# Editing a helical minibinder against a Sphaerisporangium oxidoreductase domain protein

The starting design is a 69-residue minibinder with three helices, the first of which makes most of the contact. Its target is a Gfo/Idh/MocA-like oxidoreductase C-terminal domain-containing protein from Sphaerisporangium melleum.

Target: MCWTVSRPTGTLPAIADVAGLLSRSGDFTVQELDIAEGPLGYEQEAVVFFEMANDGFFLFQSPGSYIGESPILRSLSLAGCSWNVTWTGSLYASHFSYAETGGIVFTWKGFAGHHAPKPQILEPALTEVEAVYQECQASSIPFDLAAMMAAVDLMSGQGFPLNWAEGARPALIISDPLPRSA

Starting design: TIARLENRIIVILEIYARSGSGSFSEIIDYVEQEIEDLEEEDDNPEGVEILKSVLERLEELYEKFEEEQ

A model of the two together, with the target as the first chain:
Amino acid sequence: MCWTVSRPTGTLPAIADVAGLLSRSGDFTVQELDIAEGPLGYEQEAVVFFEMANDGFFLFQSPGSYIGESPILRSLSLAGCSWNVTWTGSLYASHFSYAETGGIVFTWKGFAGHHAPKPQILEPALTEVEAVYQECQASSIPFDLAAMMAAVDLMSGQGFPLNWAEGARPALIISDPLPRSA
Amino acid sequence: TIARLENRIIVILEIYARSGSGSFSEIIDYVEQEIEDLEEEDDNPEGVEILKSVLERLEELYEKFEEEQ
Repeated sequence: MCWTVSRPTGTLPAIADVAGLLSRSGDFTVQELDIAEGPLGYEQEAVVFFEMANDGFFLFQSPGSYIGESPILRSLSLAGCSWNVTWTGSLYASHFSYAETGGIVFTWKGFAGHHAPKPQILEPALTEVEAVYQECQASSIPFDLAAMMAAVDLMSGQGFPLNWAEGARPALIISDPLPRSA
Repeated sequence: TIARLENRIIVILEIYARSGSGSFSEIIDYVEQEIEDLEEEDDNPEGVEILKSVLERLEELYEKFEEEQ
């Protein structure tokens, strides 16, 4: 599962412009899809849920993590900022990425991660989780993931909506997605 | 603050269950097991309270999901 938020400064792109960043040909369709009604997408398709707002947008995939790949995240940040939270393989294998103006500023792999220092800008979102969870672990409950989603909300002003998964949502159907990195 | 953390955990777990990446029954079992482990350790009463609230909500969402089937 993969959640990407974009906050461009200036003119908000149209959905066709966003699809152009996600597709080799720029070809796409839009459908209302329920995430509970599978399968979502075919072998060569990308299915990307989207929500457009006045000051930005977000993208969501399940299954898949295509919208969290570094080239995509950098492209979505060219006019401002972008954030990504990715769940790879389990609720406990998550990572957070932040990009500005075409560059990845940092990544964070959660409380058990030690690859890079925790950025100071994350402290307000993480303090709430740490005060309650006390490094209990990422083995059964997705506290790291909840903290990453809180960080996106605090930094961007875009939270993941409650009850989002309880109905059909608009999705891009991209028949010619960009090649995945190896 | 505590309510916001509960809501984020619930959103994540509902998406995971509804997308077919897991199931409501598996996720409920995981939350029940974590509650039992924390109660046995007896060093995180706030964590236990949060997870019990999460569990109650997940059971409601599970019933709702089954009615939709």

Along helix 1, binder Ile12 rests against target Leu145, Ala146 and Met149, and binder Ile15 against target Met1, Phe60 and Phe160. Salt bridges join binder Arg8 to target Asp153 and binder Lys64 to target Glu166.

Every structure and outcome here is computed, with nothing measured in a laboratory. Each trial edits the binder and is compared with the running best, initially the starting design.

## Trial 1: Leu5Phe/Ile15Leu

Predicted binding of the Leu5Phe/Ile15Leu variant is on par with that of the running best. Both positions lie in helix 1. Phe5 trades target Val132 for Val129, Phe143 and Ala146, while Leu15 adds target Trp164. Extra contacts bring no clear benefit, and the starting design stays.

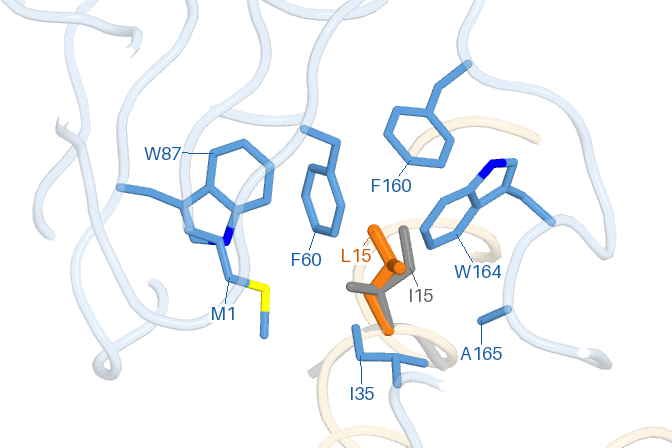
Ile15Leu (old side chain gray, new orange) near target Phe60, Phe160 and Trp164 (blue). Only one of the repeated predictions is pictured each time, with dashes for its possible hydrogen bonds; only those that persist from model to model count as bonds in the text.

## Trial 2: Val11Thr/Ile15Leu/Tyr16Gln

Val11Thr/Ile15Leu/Tyr16Gln enhances predicted affinity. In helix 1, Thr11 keeps target Phe160 but loses Leu162, and Leu15 adds target Trp87 and Trp164. Gln16 preserves the tyrosine's packing and hydrogen-bonds to the backbone of target Thr88. Binder Arg18 and Gly20 also gain backbone hydrogen bonds. Better polar pairing may help, though no edit is isolated. All three carry forward.

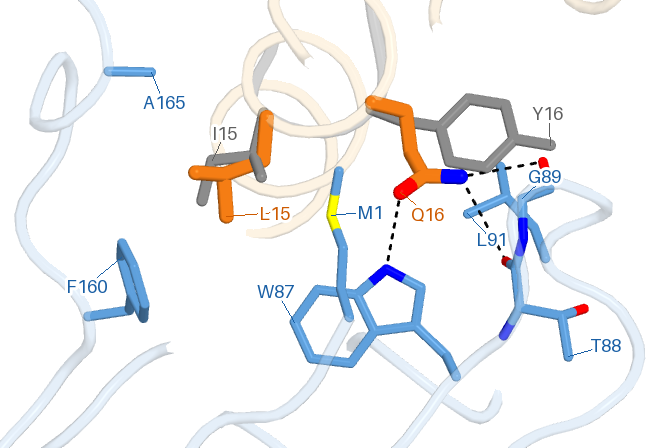
Ile15Leu and Tyr16Gln near target Trp87, Thr88 and Phe160.

## Trial 3: Asn7Asp/Thr11Val/Glu14Arg

Put simply, Asn7Asp/Thr11Val/Glu14Arg is predicted to make the binder stick far less tightly. Beforehand, these helix 1 residues touch target Leu162, Phe160 and Glu166, respectively. A new charge beside greasy Leu162 could be costly, but the variant cannot be placed reliably, so the cause stays open.

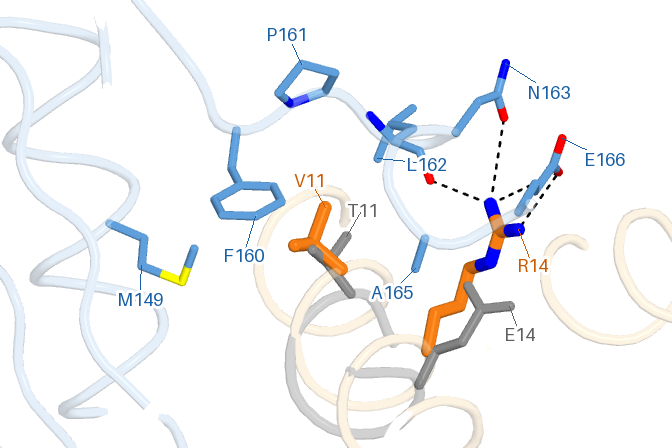
Thr11Val and Glu14Arg near target Phe160, Leu162 and Glu166.

## Trial 4: Leu5Val/Ile12Asn/Glu34Arg

The Leu5Val/Ile12Asn/Glu34Arg variant has much weaker computed binding than the running best, and no dependable bound structure emerges. Binder Leu5 and Glu34, the latter in helix 2, only graze the target beforehand. Suspicion therefore falls on Asn12, a polar amide replacing hydrocarbon against target Leu145, Ala146 and Met149.

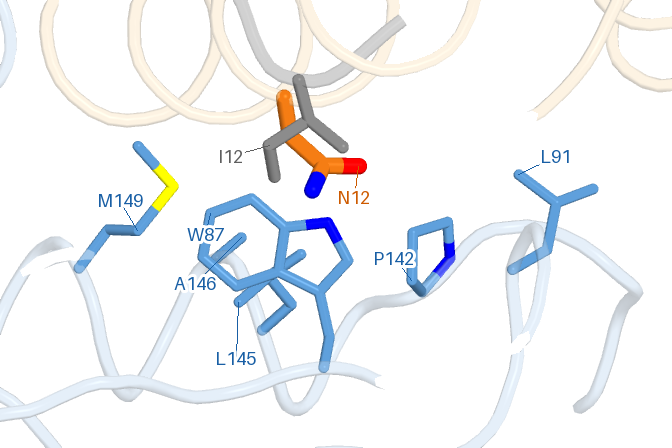
Ile12Asn near target Leu145, Ala146 and Met149.

## Trial 5: Arg8Tyr/Leu38Ala/Glu41Arg

Arg8Tyr/Leu38Ala/Glu41Arg raises expected affinity. Tyr8 gives up a salt bridge but spreads onto target Ala146, Met149 and Phe160, hydrogen-bonding to Asp153 and the Phe160 backbone. Binder Arg4 takes over the bridge to target Asp153. In helix 2, Ala38 and Arg41 make little or no contact. Tyrosine, a nonpolar ring with a polar tip, is thus the likeliest contributor. All three edits are kept.

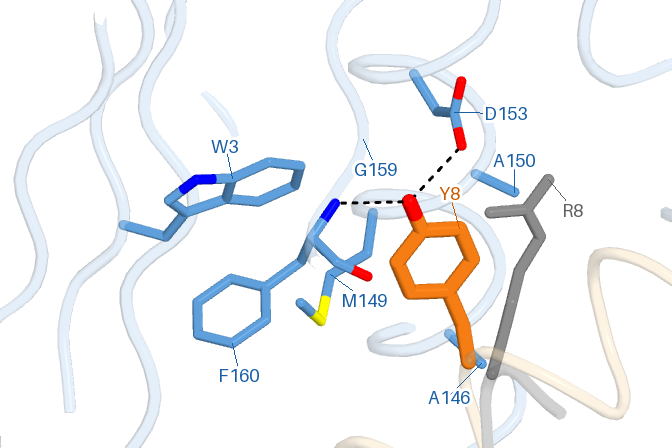
Arg8Tyr near target Met149, Asp153 and Phe160.

## Trial 6: Glu14Arg/Arg18Ile/Tyr30Arg

In short, Glu14Arg/Arg18Ile/Tyr30Arg greatly loosens the modelled grip. Arg14 turns a like-charge encounter with target Glu166 into a salt bridge. However, Ile18, at the end of helix 1, leaves target Ala165 and Glu166 for Ala36, and Arg30 in helix 2 loses the tyrosine's hydrogen bonds to target Tyr92 and Ser140. These losses may outweigh the new charge pair.

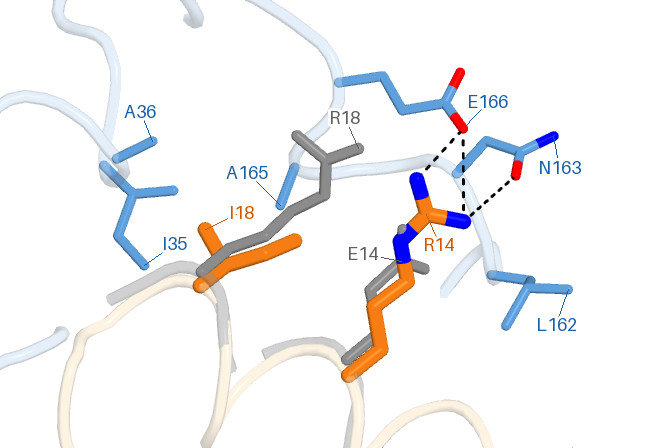
Arg18Ile and Glu14Arg near target Ala36, Ala165 and Glu166.

## Trial 7: Leu5Val/Glu14Phe

For Leu5Val/Glu14Phe, predicted binding is weaker than that of the running best. The shorter Val5 holds target Val129 and Phe143 but no longer reaches Ala146. Phe14 removes a repulsion and lies against target Ala165 and Glu166, although an acid is a poor partner for its ring. Either edit could be responsible.

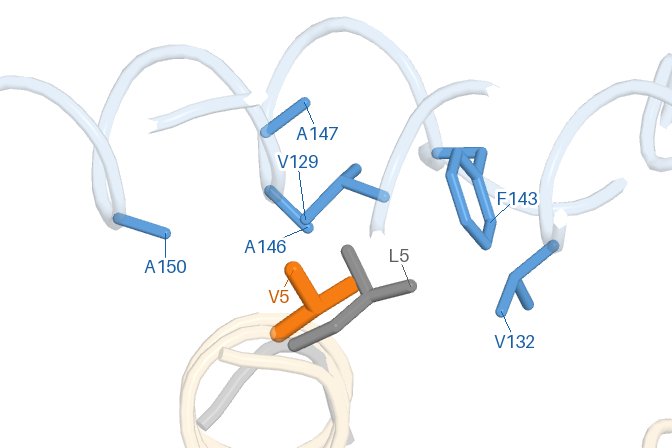
Leu5Val near target Val129, Phe143 and Ala146.

## Trial 8: Tyr8Leu/Ser19Leu/Lys64Tyr

Tyr8Leu/Ser19Leu/Lys64Tyr sharply reduces predicted affinity, leaving no trustworthy docked arrangement. Leu8 cannot supply the tyrosine's hydrogen bonds, and Tyr64 in helix 3 cannot form a salt bridge with target Glu166. Leu19 adds bulk to a loop that only brushed the target. The two lost polar anchors are plausible causes.

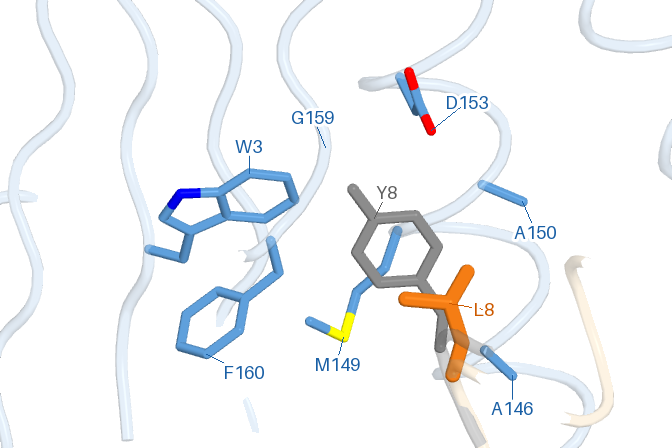
Tyr8Leu near target Met149, Asp153 and Phe160.

## Trial 9: Arg4Met/Glu14Ser/Asn44Asp

Simply put, Arg4Met/Glu14Ser/Asn44Asp is expected to make the binder hold less tightly. Met4 in helix 1 retains the arginine's packing but loses its salt bridge to target Asp153, a likely cost. Ser14 makes no lasting contact. In the binder's loop, Asp44 shifts backbone hydrogen bonding from target Glu135 to Gln137 and Ala138.

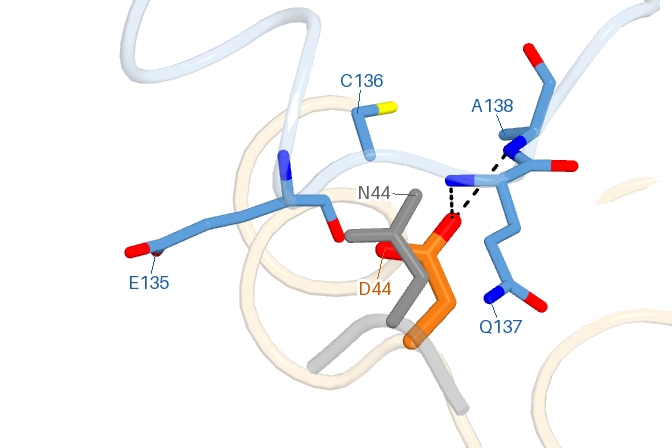
Asn44Asp near target Glu135, Gln137 and Ala138.

## Trial 10: Arg4Met/Tyr8Gln/Glu14Val

Modelled binding of Arg4Met/Tyr8Gln/Glu14Val falls far below that of the running best. Met4 again forfeits the salt bridge, and Val14 just skims target Ala165. Gln8 keeps some packing but loses target Asp153 and Phe160, including both hydrogen bonds. Stripping target Asp153 of both polar partners may explain the larger drop.

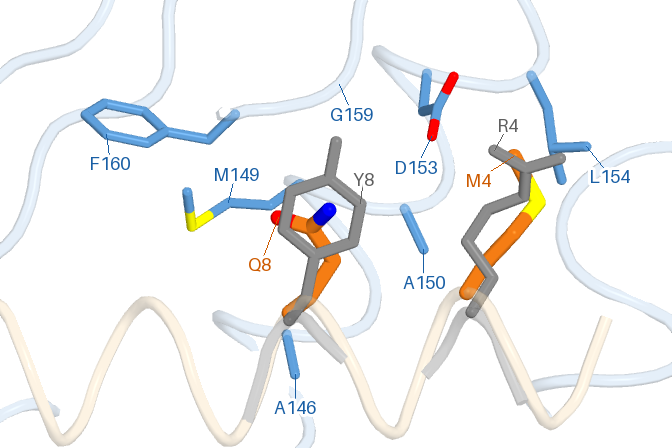
Tyr8Gln and Arg4Met near target Asp153, Leu154 and Phe160.

## Trial 11: Arg4Asp/Leu15Phe/Lys64Arg

Arg4Asp/Leu15Phe/Lys64Arg greatly lowers computed affinity. Asp4 replaces attraction to target Asp153 with repulsion, the most obvious liability. The bulkier Phe15 keeps its aromatic neighbors but exchanges target Met1 for Ala165. Arg64 preserves the salt bridge to target Glu166 with less packing.

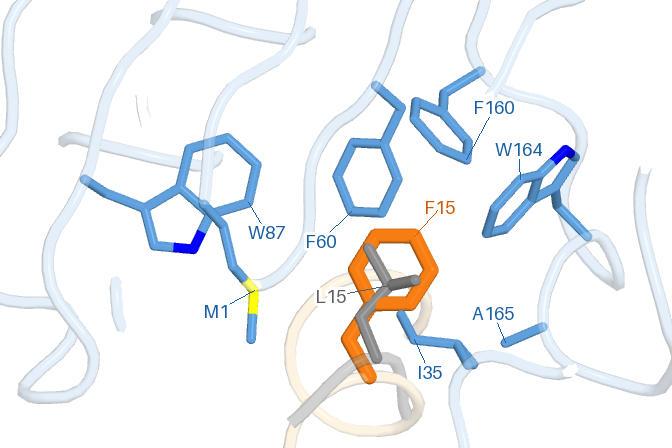
Leu15Phe near target Met1, Phe60, Phe160 and Trp164.

## Trial 12: Leu13Tyr/Ile50Pro/Arg57Lys

In plain terms, Leu13Tyr/Ile50Pro/Arg57Lys makes the binder cling far less tightly in the prediction. Tyr13 in helix 1 packs more fully against target Leu91. In helix 3, Pro50 still grazes target Val132, and Lys57 loses a faint contact with target Leu162. These small changes hardly explain the outcome, but proline disrupts helices and may disturb the binder's fold.

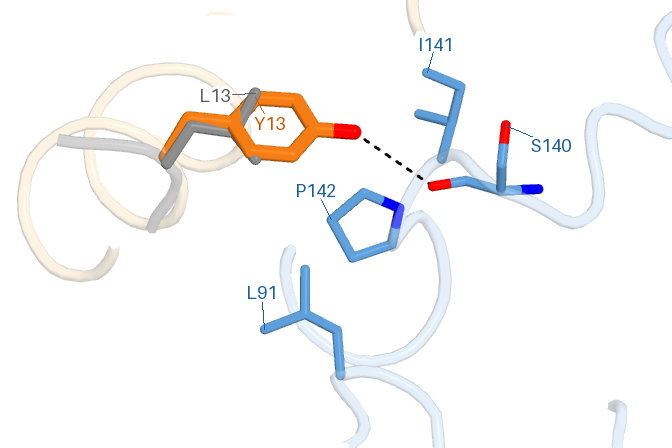
Leu13Tyr near target Leu91 and Pro142.

## Trial 13: Thr1Met/Leu5Phe

The Thr1Met/Leu5Phe variant shows stronger predicted binding than the running best. At the binder's N-terminus, threonine only brushes target Glu128, whereas methionine packs against Glu128, Val132 and Leu154. Phe5 leaves target Val129 but adds Val132, Tyr133 and Ala147. Both larger side chains probably cover this mostly nonpolar surface better. Since Phe5 brought no clear gain in trial 1, any benefit may depend on its neighbors. Both edits carry forward.

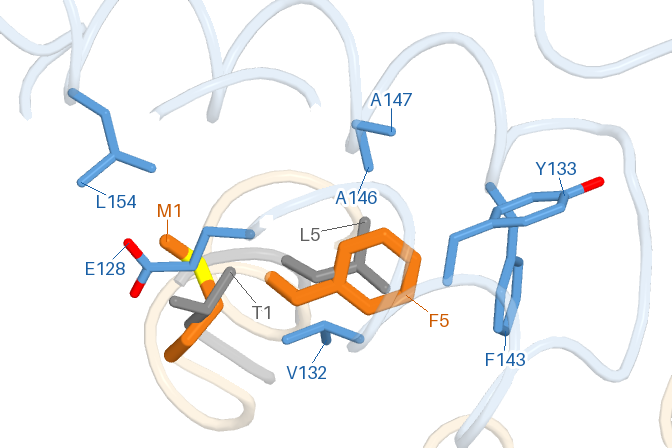
Leu5Phe and Thr1Met near target Val132, Tyr133, Phe143 and Leu154.

## Trial 14: Leu13Phe/Glu14Ser/Glu68Ser

Leu13Phe/Glu14Ser/Glu68Ser reduces expected affinity. Phe13 keeps target Pro142 and adds Ile141. Ser14 sheds the repulsion with target Glu166 but nearly loses Ala165, and Ser68 in helix 3 drops a marginal contact. Elsewhere, binder Phe5 loses target Tyr133 and binder Gly20 loses its backbone hydrogen bond, suggesting a less favorable seating.

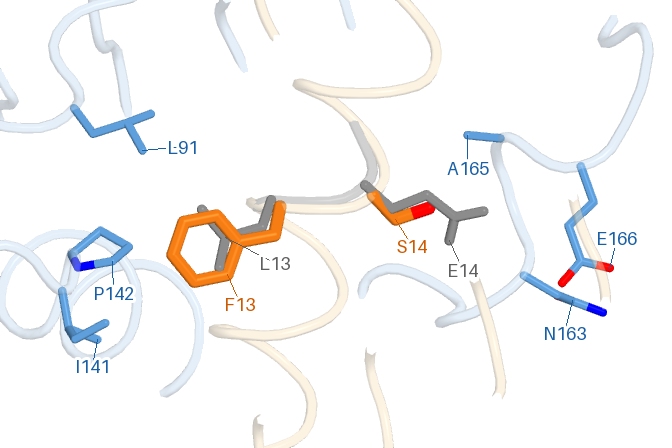
Leu13Phe and Glu14Ser near target Ile141, Pro142 and Glu166.

## Trial 15: Phe5Tyr/Asn7Val

Put simply, Phe5Tyr/Asn7Val weakens the predicted hold on the target. Tyr5 trades target Val132 and Tyr133 for Val129, with no hydrogen bond to offset burying its hydroxyl. Val7 retains only a light touch on target Leu162. Either change could account for the loss.

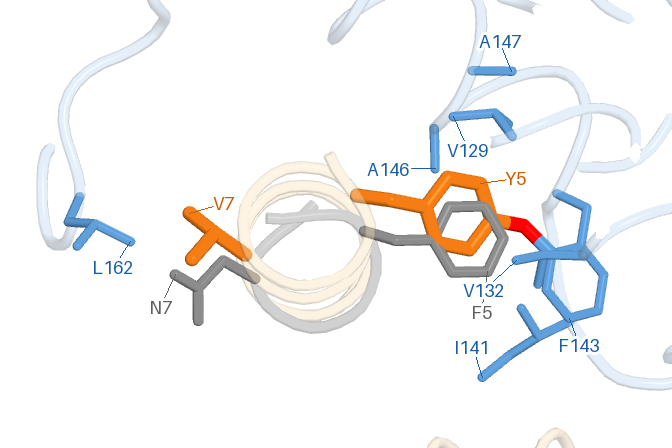
Phe5Tyr and Asn7Val near target Val129, Val132, Phe143 and Leu162.

## What this target wants from a binder

The overall best comes from trial 13 and carries Thr1Met/Leu5Phe/Arg8Tyr/Val11Thr/Ile15Leu/Tyr16Gln/Leu38Ala/Glu41Arg. Its predicted binding is far stronger than that of the starting design, and its interface is confidently modelled.

Final design: MIARFENYIITILELQARSGSGSFSEIIDYVEQEIEDAEERDDNPEGVEILKSVLERLEELYEKFEEEQ

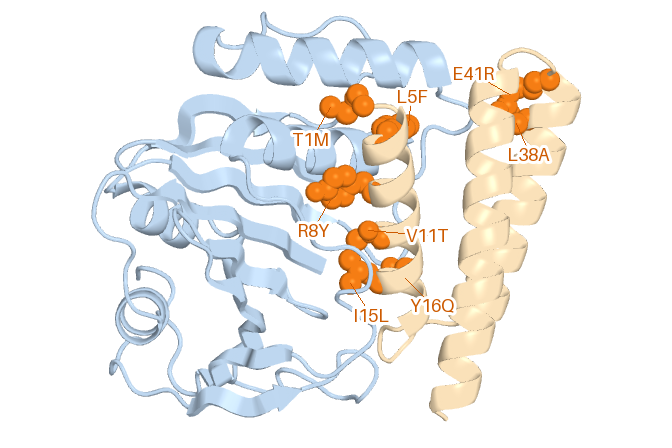
The final complex, with the target pale blue, the binder pale orange and side chains that differ from the start as orange spheres.

Because the edits come in groups, individual preferences remain inferences. The predictions favor a nonpolar stripe along helix 1: binder Met1 and Phe5 around target Val132, Ile12 against target Leu145 and Met149, and Leu15 among target Phe60, Phe160 and Trp164. They also favor polar anchors, with binder Arg4 and Tyr8 sharing target Asp153, Gln16 and Tyr30 hydrogen-bonding to target backbone, and Lys64 pairing with target Glu166.

The predictions argue against losing the positive charge at binder position 4, shrinking position 5, removing Tyr8, making position 12 polar or putting proline in helix 3. They also caution against assuming that every repulsion needs fixing: binder Glu14 sits near target Glu166, yet every variant that replaces it is predicted to bind more weakly.